The binder covered a patch of strands and loops on the propeptide of Tk-subtilisin from Thermococcus kodakarensis, including a largely hydrophobic loop and a more polar stretch near the chain's end. All structures and binding outcomes here were computed, and none was measured experimentally.

Target: GEQNTIRVIVSVDKAKFNPHEVLGIGGHIVYQFKLIPAVVVDVPANAVGKLKKMPGVEKVEFDHQAVLP

Starting 83-residue minibinder: QLLLRAFARNSKTAVLMIADQPDEDSPEGREKVKSNIRGAISAIGVEDFKRRLNRVFAEHPEFTEENRARRRALVEEAERELQ

Folding the sequences together gives this model.
């Protein structure tokens, strides 16, 4: 449904990206990578568009290809 | 734990997290990484895990050659420990 949370891997420009802004779109940081400029976030499926527009977000990829349960 | 759930979903995040674990030169840090690798090998098999790890390194060139080499060495150690 529209309230489903999805997990995405977000490549970022660390100079511009503020992880706290993810809370503002209803998501949260699951993991901040140490060796590469990326984070894993859970966001409401309907917030992916807002996530893509956040300052510093360079790429958003789904963690998993769509596969029915 | 996040890693176990991510491997149950057969996801890229689990492999990325193992690749991203700290390059700490301590026995405790290395054991933590090897424990996660053993868990991954148990879940999806050693050859599938190695293939996915290589794919992750190819897709994320921000990992340095040293990062890749250290992680591959731990995979070999973990594999031997499971034998």
């Amino acid at each position: 449904g529209e309230q489903n949370t999805i997990r995405v891997i977000v490549s970022v420009d660390k100079a511009k990206f503020n992880p706290h802004e993810v809370l503002g779109i209803g998501g949260h940081i699951v993991y901040q990578f140490k060796l590469i400029p990326a984070v894993v976030v859970d966001v409401p499926a309907n917030a992916v568009g807002k996530l893509k527009k956040m300052p510093g977000v360079e790429k958003v990829e789904f963690d998993h290809q769509a596969v029915l349960p | 734990q996040l890693l176990l759930r991510a491997f149950a979903r057969n996801s890229k995040t689990a492999v990325l997290m193992i690749a991203d674990q700290p390059d700490e030169d301590s026995p405790e840090g290395r054991e933590k990484v090897k424990s996660n690798i053993r868990g991954a090998i148990s879940a999806i098999g050693v050859e599938d895990f190695k293939r996915r790890l290589n794919r992750v390194f190819a897709e994320h060139p921000e990992f340095t050659e040293e990062n890749r080499a250290r992680r591959r060495a731990l995979v070999e150690e973990a594999e031997r420990e499971l034998q």

Each design made substitutions in the parent, the best binder so far. Residues belong to the binder unless assigned to the target.

The first design made p.Asn67Arg in helix 5, where asparagine grazed target Leu35. Predicted binding improved, and this became the parent. Arginine packed against Leu35 of the target, probably through its longer aliphatic stem. Elsewhere, Asn10 gained a backbone hydrogen bond with target Gln65, while Asp20 lost its bond to target Tyr31.

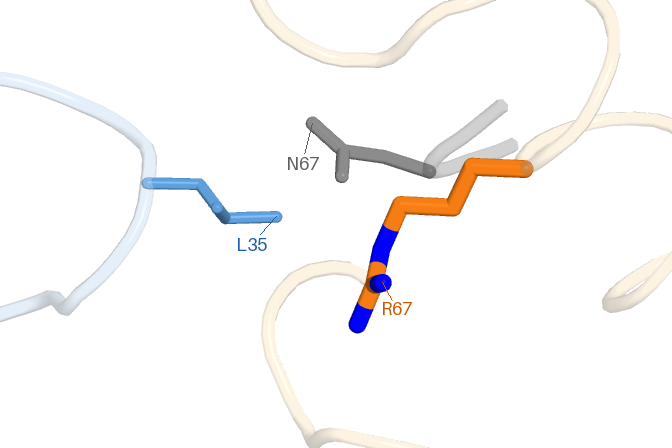
The p.Asn67Arg substitution beside target Leu35, with the old side chain gray, the new one orange and target residues blue. Here and below, any dashes link polar atoms that lie close in one sampled model; only those that persist from model to model count as bonds in the text.

Next came p.Arg9Ala in helix 1, where the arginine's backbone hydrogen-bonded to target His64. This binder was a weaker predicted hit than the parent. Alanine held no steady contact, and residues 10 to 12 lost hydrogen bonds to target Asp63 and Gln65, suggesting that arginine helped position the whole segment.

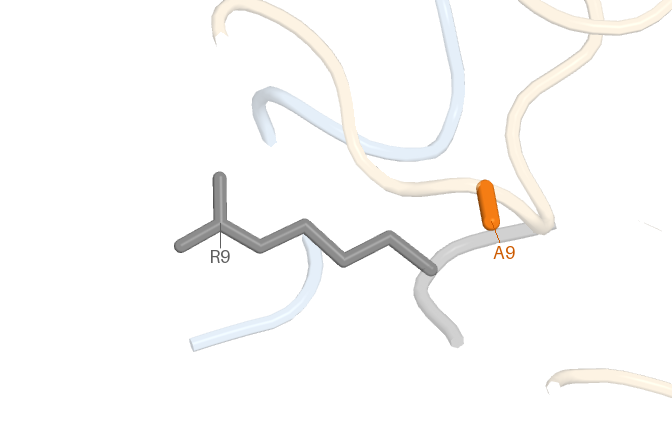
The p.Arg9Ala substitution, with the old binder laid onto the new pose.

The substitutions p.Asp20Tyr and p.Arg52Phe came together. Asp20, in helix 2, lay against target Phe33, Lys34 and Leu35, hydrogen-bonding to the backbone of the latter two; Arg52, in helix 4, brushed target Val67. The parent was predicted to be by far the better binder. The variant found no reliable placement, perhaps because tyrosine could not replace a compact carboxylate, though either change could have been responsible.

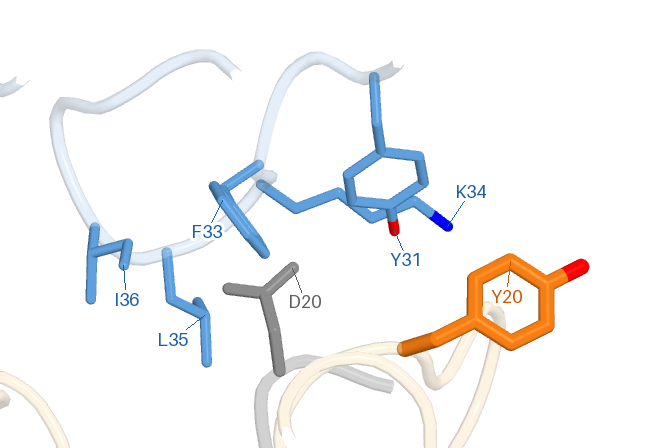
The p.Asp20Tyr substitution, laid onto the earlier pose, with target Tyr31 and Phe33 to Ile36.

Another design combined p.Ala6Asp, p.Arg9Ala and p.Ser42Arg. Of the old residues, only Arg9 held a steady contact, with target His64. Predicted affinity decreased. Asp6 skimmed target Arg7 and Arg42 engaged nothing, while the same hydrogen bonds vanished as with p.Arg9Ala alone, making that the likely cause.

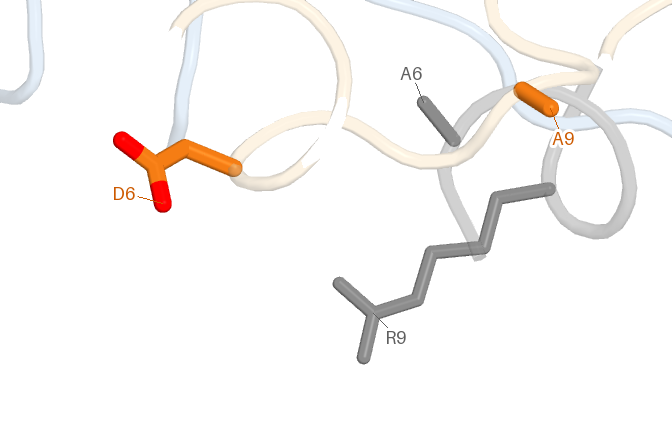
The p.Arg9Ala and p.Ala6Asp substitutions, with the old binder laid onto the new pose.

Then came p.Asn10Tyr, p.Asp20Glu and p.Glu76Arg. Loop residue Asn10 bonded to target Gln65, Asp20 gripped the target's hydrophobic loop, and Glu76 in helix 5 had no partner. With these introduced, modelled binding improved, and all were carried forward. Glu20 kept the loop contacts and also hydrogen-bonded to target Tyr31, plausibly through its extra reach. Tyr10 and Arg76 held no contacts, and some bonds to target Asp63 disappeared, so glutamate was the likeliest contributor, though untested alone.

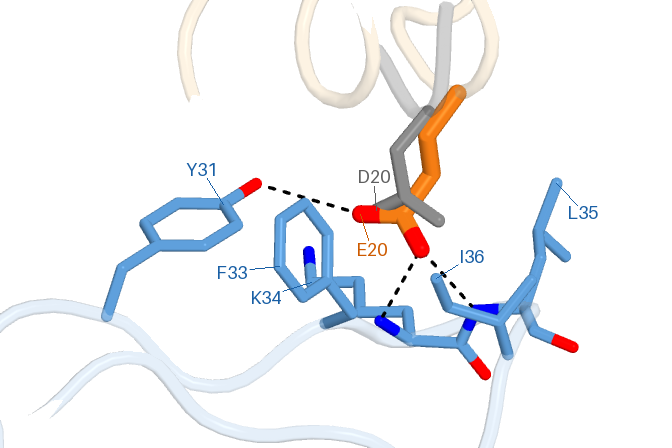
The p.Asp20Glu substitution with target Tyr31 and Phe33 to Ile36.

In this parent, p.Arg9Ser replaced a now unengaged arginine, and p.Met17Ala replaced a helix 2 methionine resting on target Tyr31. Following these substitutions, predicted binding was greatly reduced. Ser9 found no partner, and Ala17 only grazed target Phe33. Losing methionine's flexible, nonpolar cover for the tyrosine ring probably mattered, although the effects were not separated.

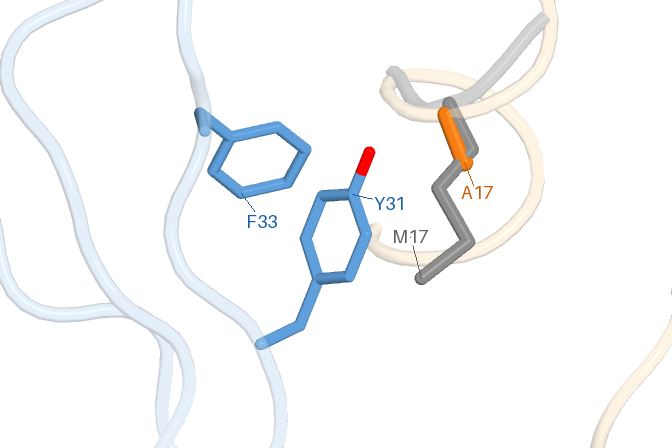
The p.Met17Ala substitution with target Tyr31 and Phe33.

The pair p.Arg5Gln and p.Glu20Leu changed an unengaged helix 1 residue and the glutamate bonded to target Tyr31, Lys34 and Leu35. Predicted binding deteriorated sharply, and no dependable arrangement emerged. Leucine's side chain cannot accept hydrogen bonds, so it may have left the target loop's backbone unsatisfied.

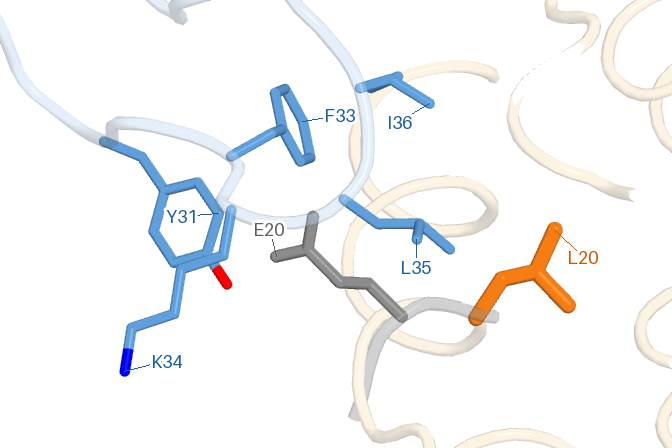
The p.Glu20Leu substitution with target Tyr31 and Phe33 to Ile36.

A further design carried p.Arg5Lys, p.Thr13Lys and p.Glu62Arg. Arg5 was free, Thr13 in helix 2 touched target Val40 and bonded to target Asp63 through both backbone and side chain, and loop residue Glu62 lay on target Ile36 and Pro37. This was a much weaker predicted hit than the parent. Lys5 stayed free, Lys13 lost the side-chain bond, and Arg62 lost contact with target Ile36. A short hydroxyl may suit that aspartate better than a long amine, but the blame could be shared.

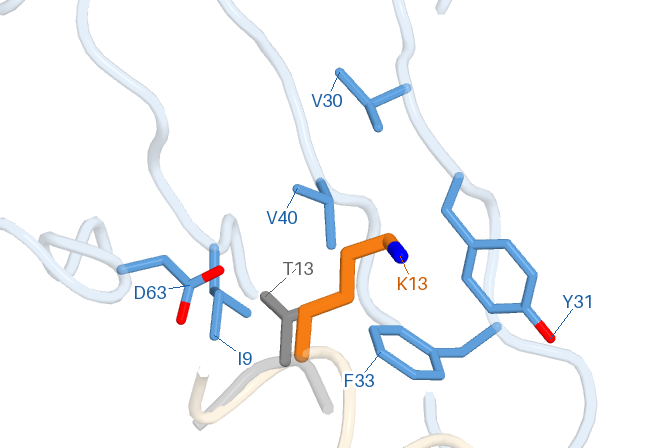
The p.Thr13Lys substitution with nearby target residues including Ile9, Val40 and Asp63.

The substitution p.Asp25Glu lengthened a loop residue with no steady target contact. The variant was predicted to match the parent, which was retained. Glutamate kept the charge and likewise found no partner.

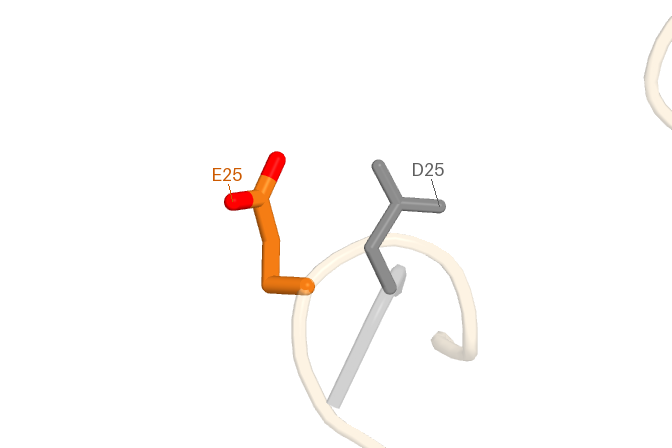
The p.Asp25Glu substitution, with the old binder laid onto the new pose.

On its own, p.Ala6Asp changed an unengaged position in helix 1. Predicted affinity stayed about level, and the parent stood. Aspartate made no lasting contact, consistent with its having been a bystander earlier.

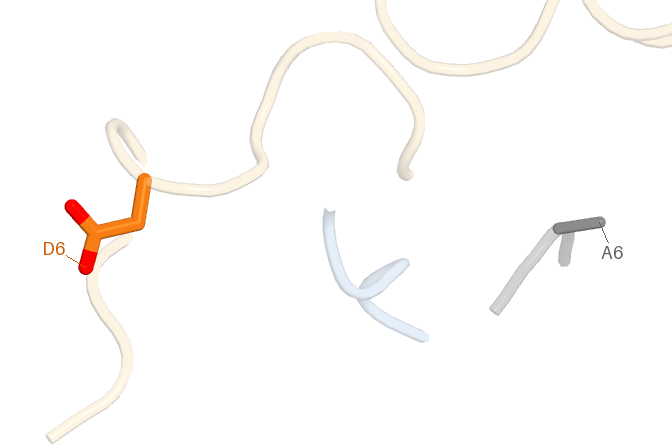
The p.Ala6Asp substitution, with the old binder laid onto the new pose.

Next, p.Leu16His replaced the helix 2 leucine nestled against target Phe33 and Ile36. When it was introduced, modelled binding weakened severely. The complex could not be placed with confidence, probably because a polar ring suited this greasy spot poorly.

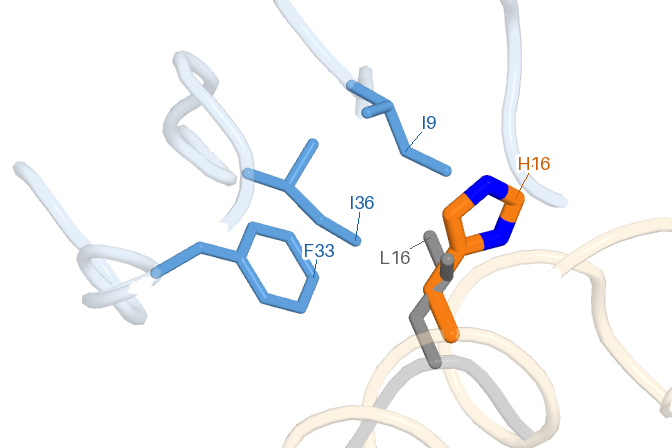
The p.Leu16His substitution with target Ile9, Phe33 and Ile36.

One design paired p.Tyr10Asn, reverting an unengaged tyrosine, with p.His60Tyr, at a loop histidine touching target Ile36. Following these changes, predicted binding was enhanced, giving a new parent. The pose shifted: Asn10 packed against target His64 and Gln65 and regained its backbone bond, while Arg9, Ser11 and Lys12 recovered bonds to target His64 or Asp63. Tyr60 still lay on target Ile36. Asparagine may have favored the loop's bonding conformation, but neither substitution was isolated.

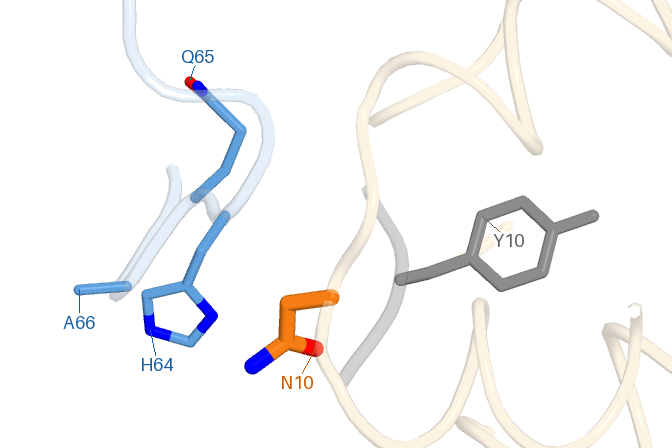
The p.Tyr10Asn substitution with target His64, Gln65 and Ala66.

With Arg9 again bonded to target His64, p.Arg9Ala was retried. Predicted binding deteriorated. That bond and the neighboring ones to target Asp63 and Gln65 were lost as before, supporting an indirect, positioning role for the side chain.

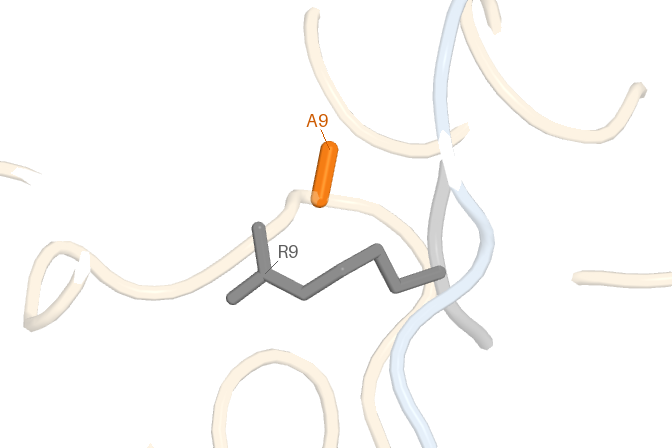
The p.Arg9Ala substitution, with the old binder laid onto the new pose.

The substitutions p.Ser11Ala and p.Glu20Asp altered a loop serine bonded to target Asp63 and the glutamate spanning target Tyr31 and the hydrophobic loop. The result was a far weaker predicted hit. Ala11, lacking a hydroxyl, only brushed target Asp63, and Asn10 and Lys12 lost backbone bonds. Asp20 gained a bond to the backbone of target Ile36 but missed target Tyr31. Both changes probably contributed.

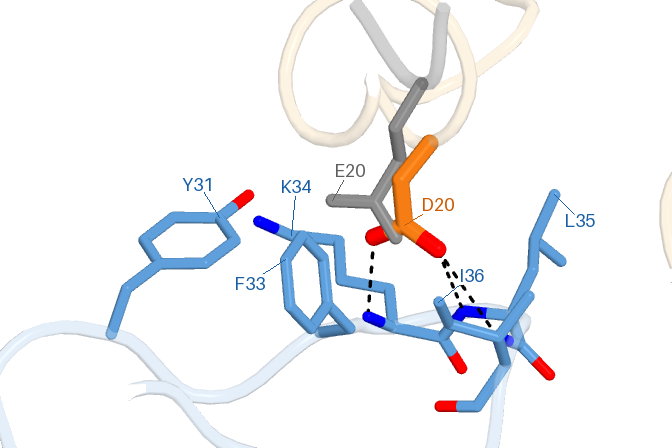
The p.Glu20Asp substitution with target Tyr31 and Phe33 to Ile36.

Then p.Glu20Asp, at the same anchoring glutamate, accompanied p.Pro22Val, at a loop proline by now without steady contact. The parent was predicted to remain the better binder. Val22 packed against target Lys34 and Leu35, but apparently could not offset Asp20's lost bond to target Tyr31 or the loss of proline's rigidity.

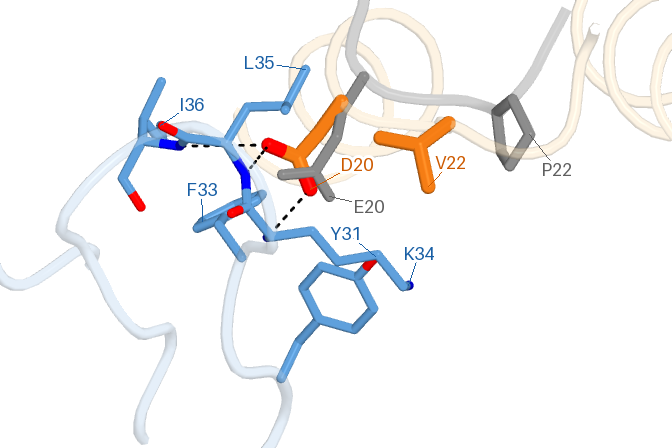
The p.Glu20Asp and p.Pro22Val substitutions with target Tyr31 and Phe33 to Ile36.

Another design joined p.Arg5Glu and p.Phe7Pro, both at unengaged helix 1 positions, to p.Glu20Asp at the target Tyr31 contact. Predicted affinity decreased. Glu5 formed a salt bridge with target Arg7 but sat near the like-charged target Asp42, and Asp20 again missed the tyrosine. The pose moved and residues 9 to 11 lost their hydrogen bonds, possibly because proline disturbed the helix.

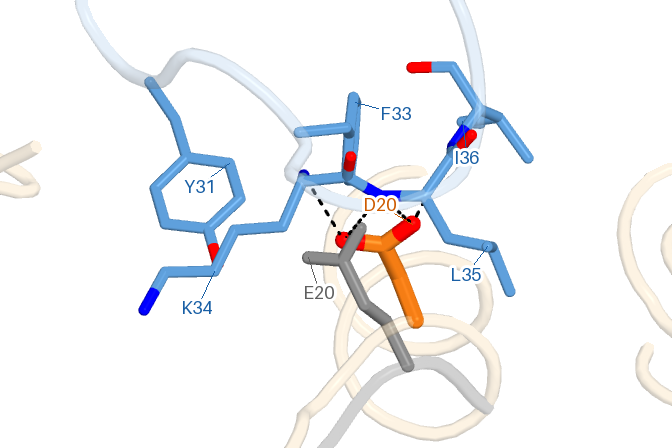
The p.Glu20Asp substitution with target Tyr31 and Phe33 to Ile36.

The substitution p.Leu3Asp replaced a helix 1 leucine with no steady target contact. When it was introduced, modelled binding weakened. Aspartate touched nothing either, yet residues 9 to 11 lost their hydrogen bonds. Direct contacts did not explain this; leucine may have steadied the helix.

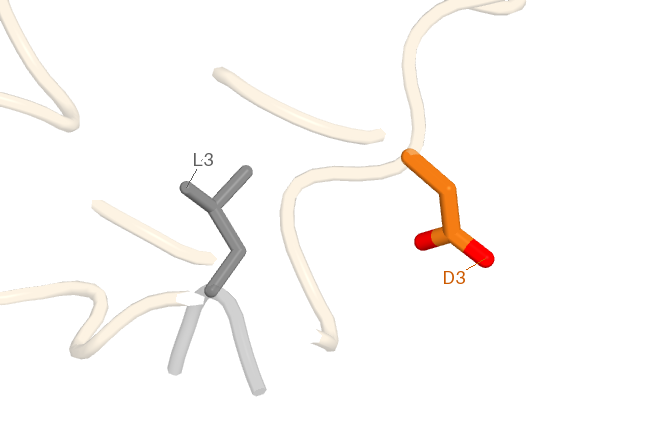
The p.Leu3Asp substitution, with the old binder laid onto the new pose.

The best design overall carried p.Asp20Glu, p.His60Tyr, p.Asn67Arg and p.Glu76Arg. It was predicted to bind far better than the start, with a confidently modelled interface.

Its sequence: QLLLRAFARNSKTAVLMIAEQPDEDSPEGREKVKSNIRGAISAIGVEDFKRRLNRVFAEYPEFTEERRARRRALVREAERELQ

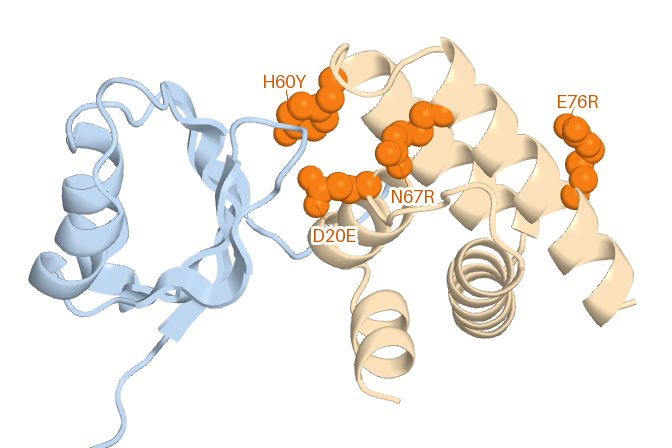
The whole final complex, with the target pale blue, the binder pale orange and side chains differing from the start as orange spheres.

At the target's hydrophobic loop, the predictions favored leucine at binder position 16, against target Phe33 and Ile36, and an arginine at 67 long enough to pack on target Leu35. Tyr60, Glu62 and Phe63 completed that cover. Designs with several substitutions suggested methionine at 17, against target Tyr31, and glutamate at 20, reaching both that tyrosine and the loop's backbone.

Along target Asp63 to Gln65, the predictions favored a hydrogen-bonding segment with Arg9, probably Asn10, and small hydroxyl side chains at 11 and 13, while Lys12 paired with target Glu61. They disfavored histidine at 16, alanine at 9, aspartate at 3, and designs that shortened Met17 or put aromatic or nonpolar residues at 20.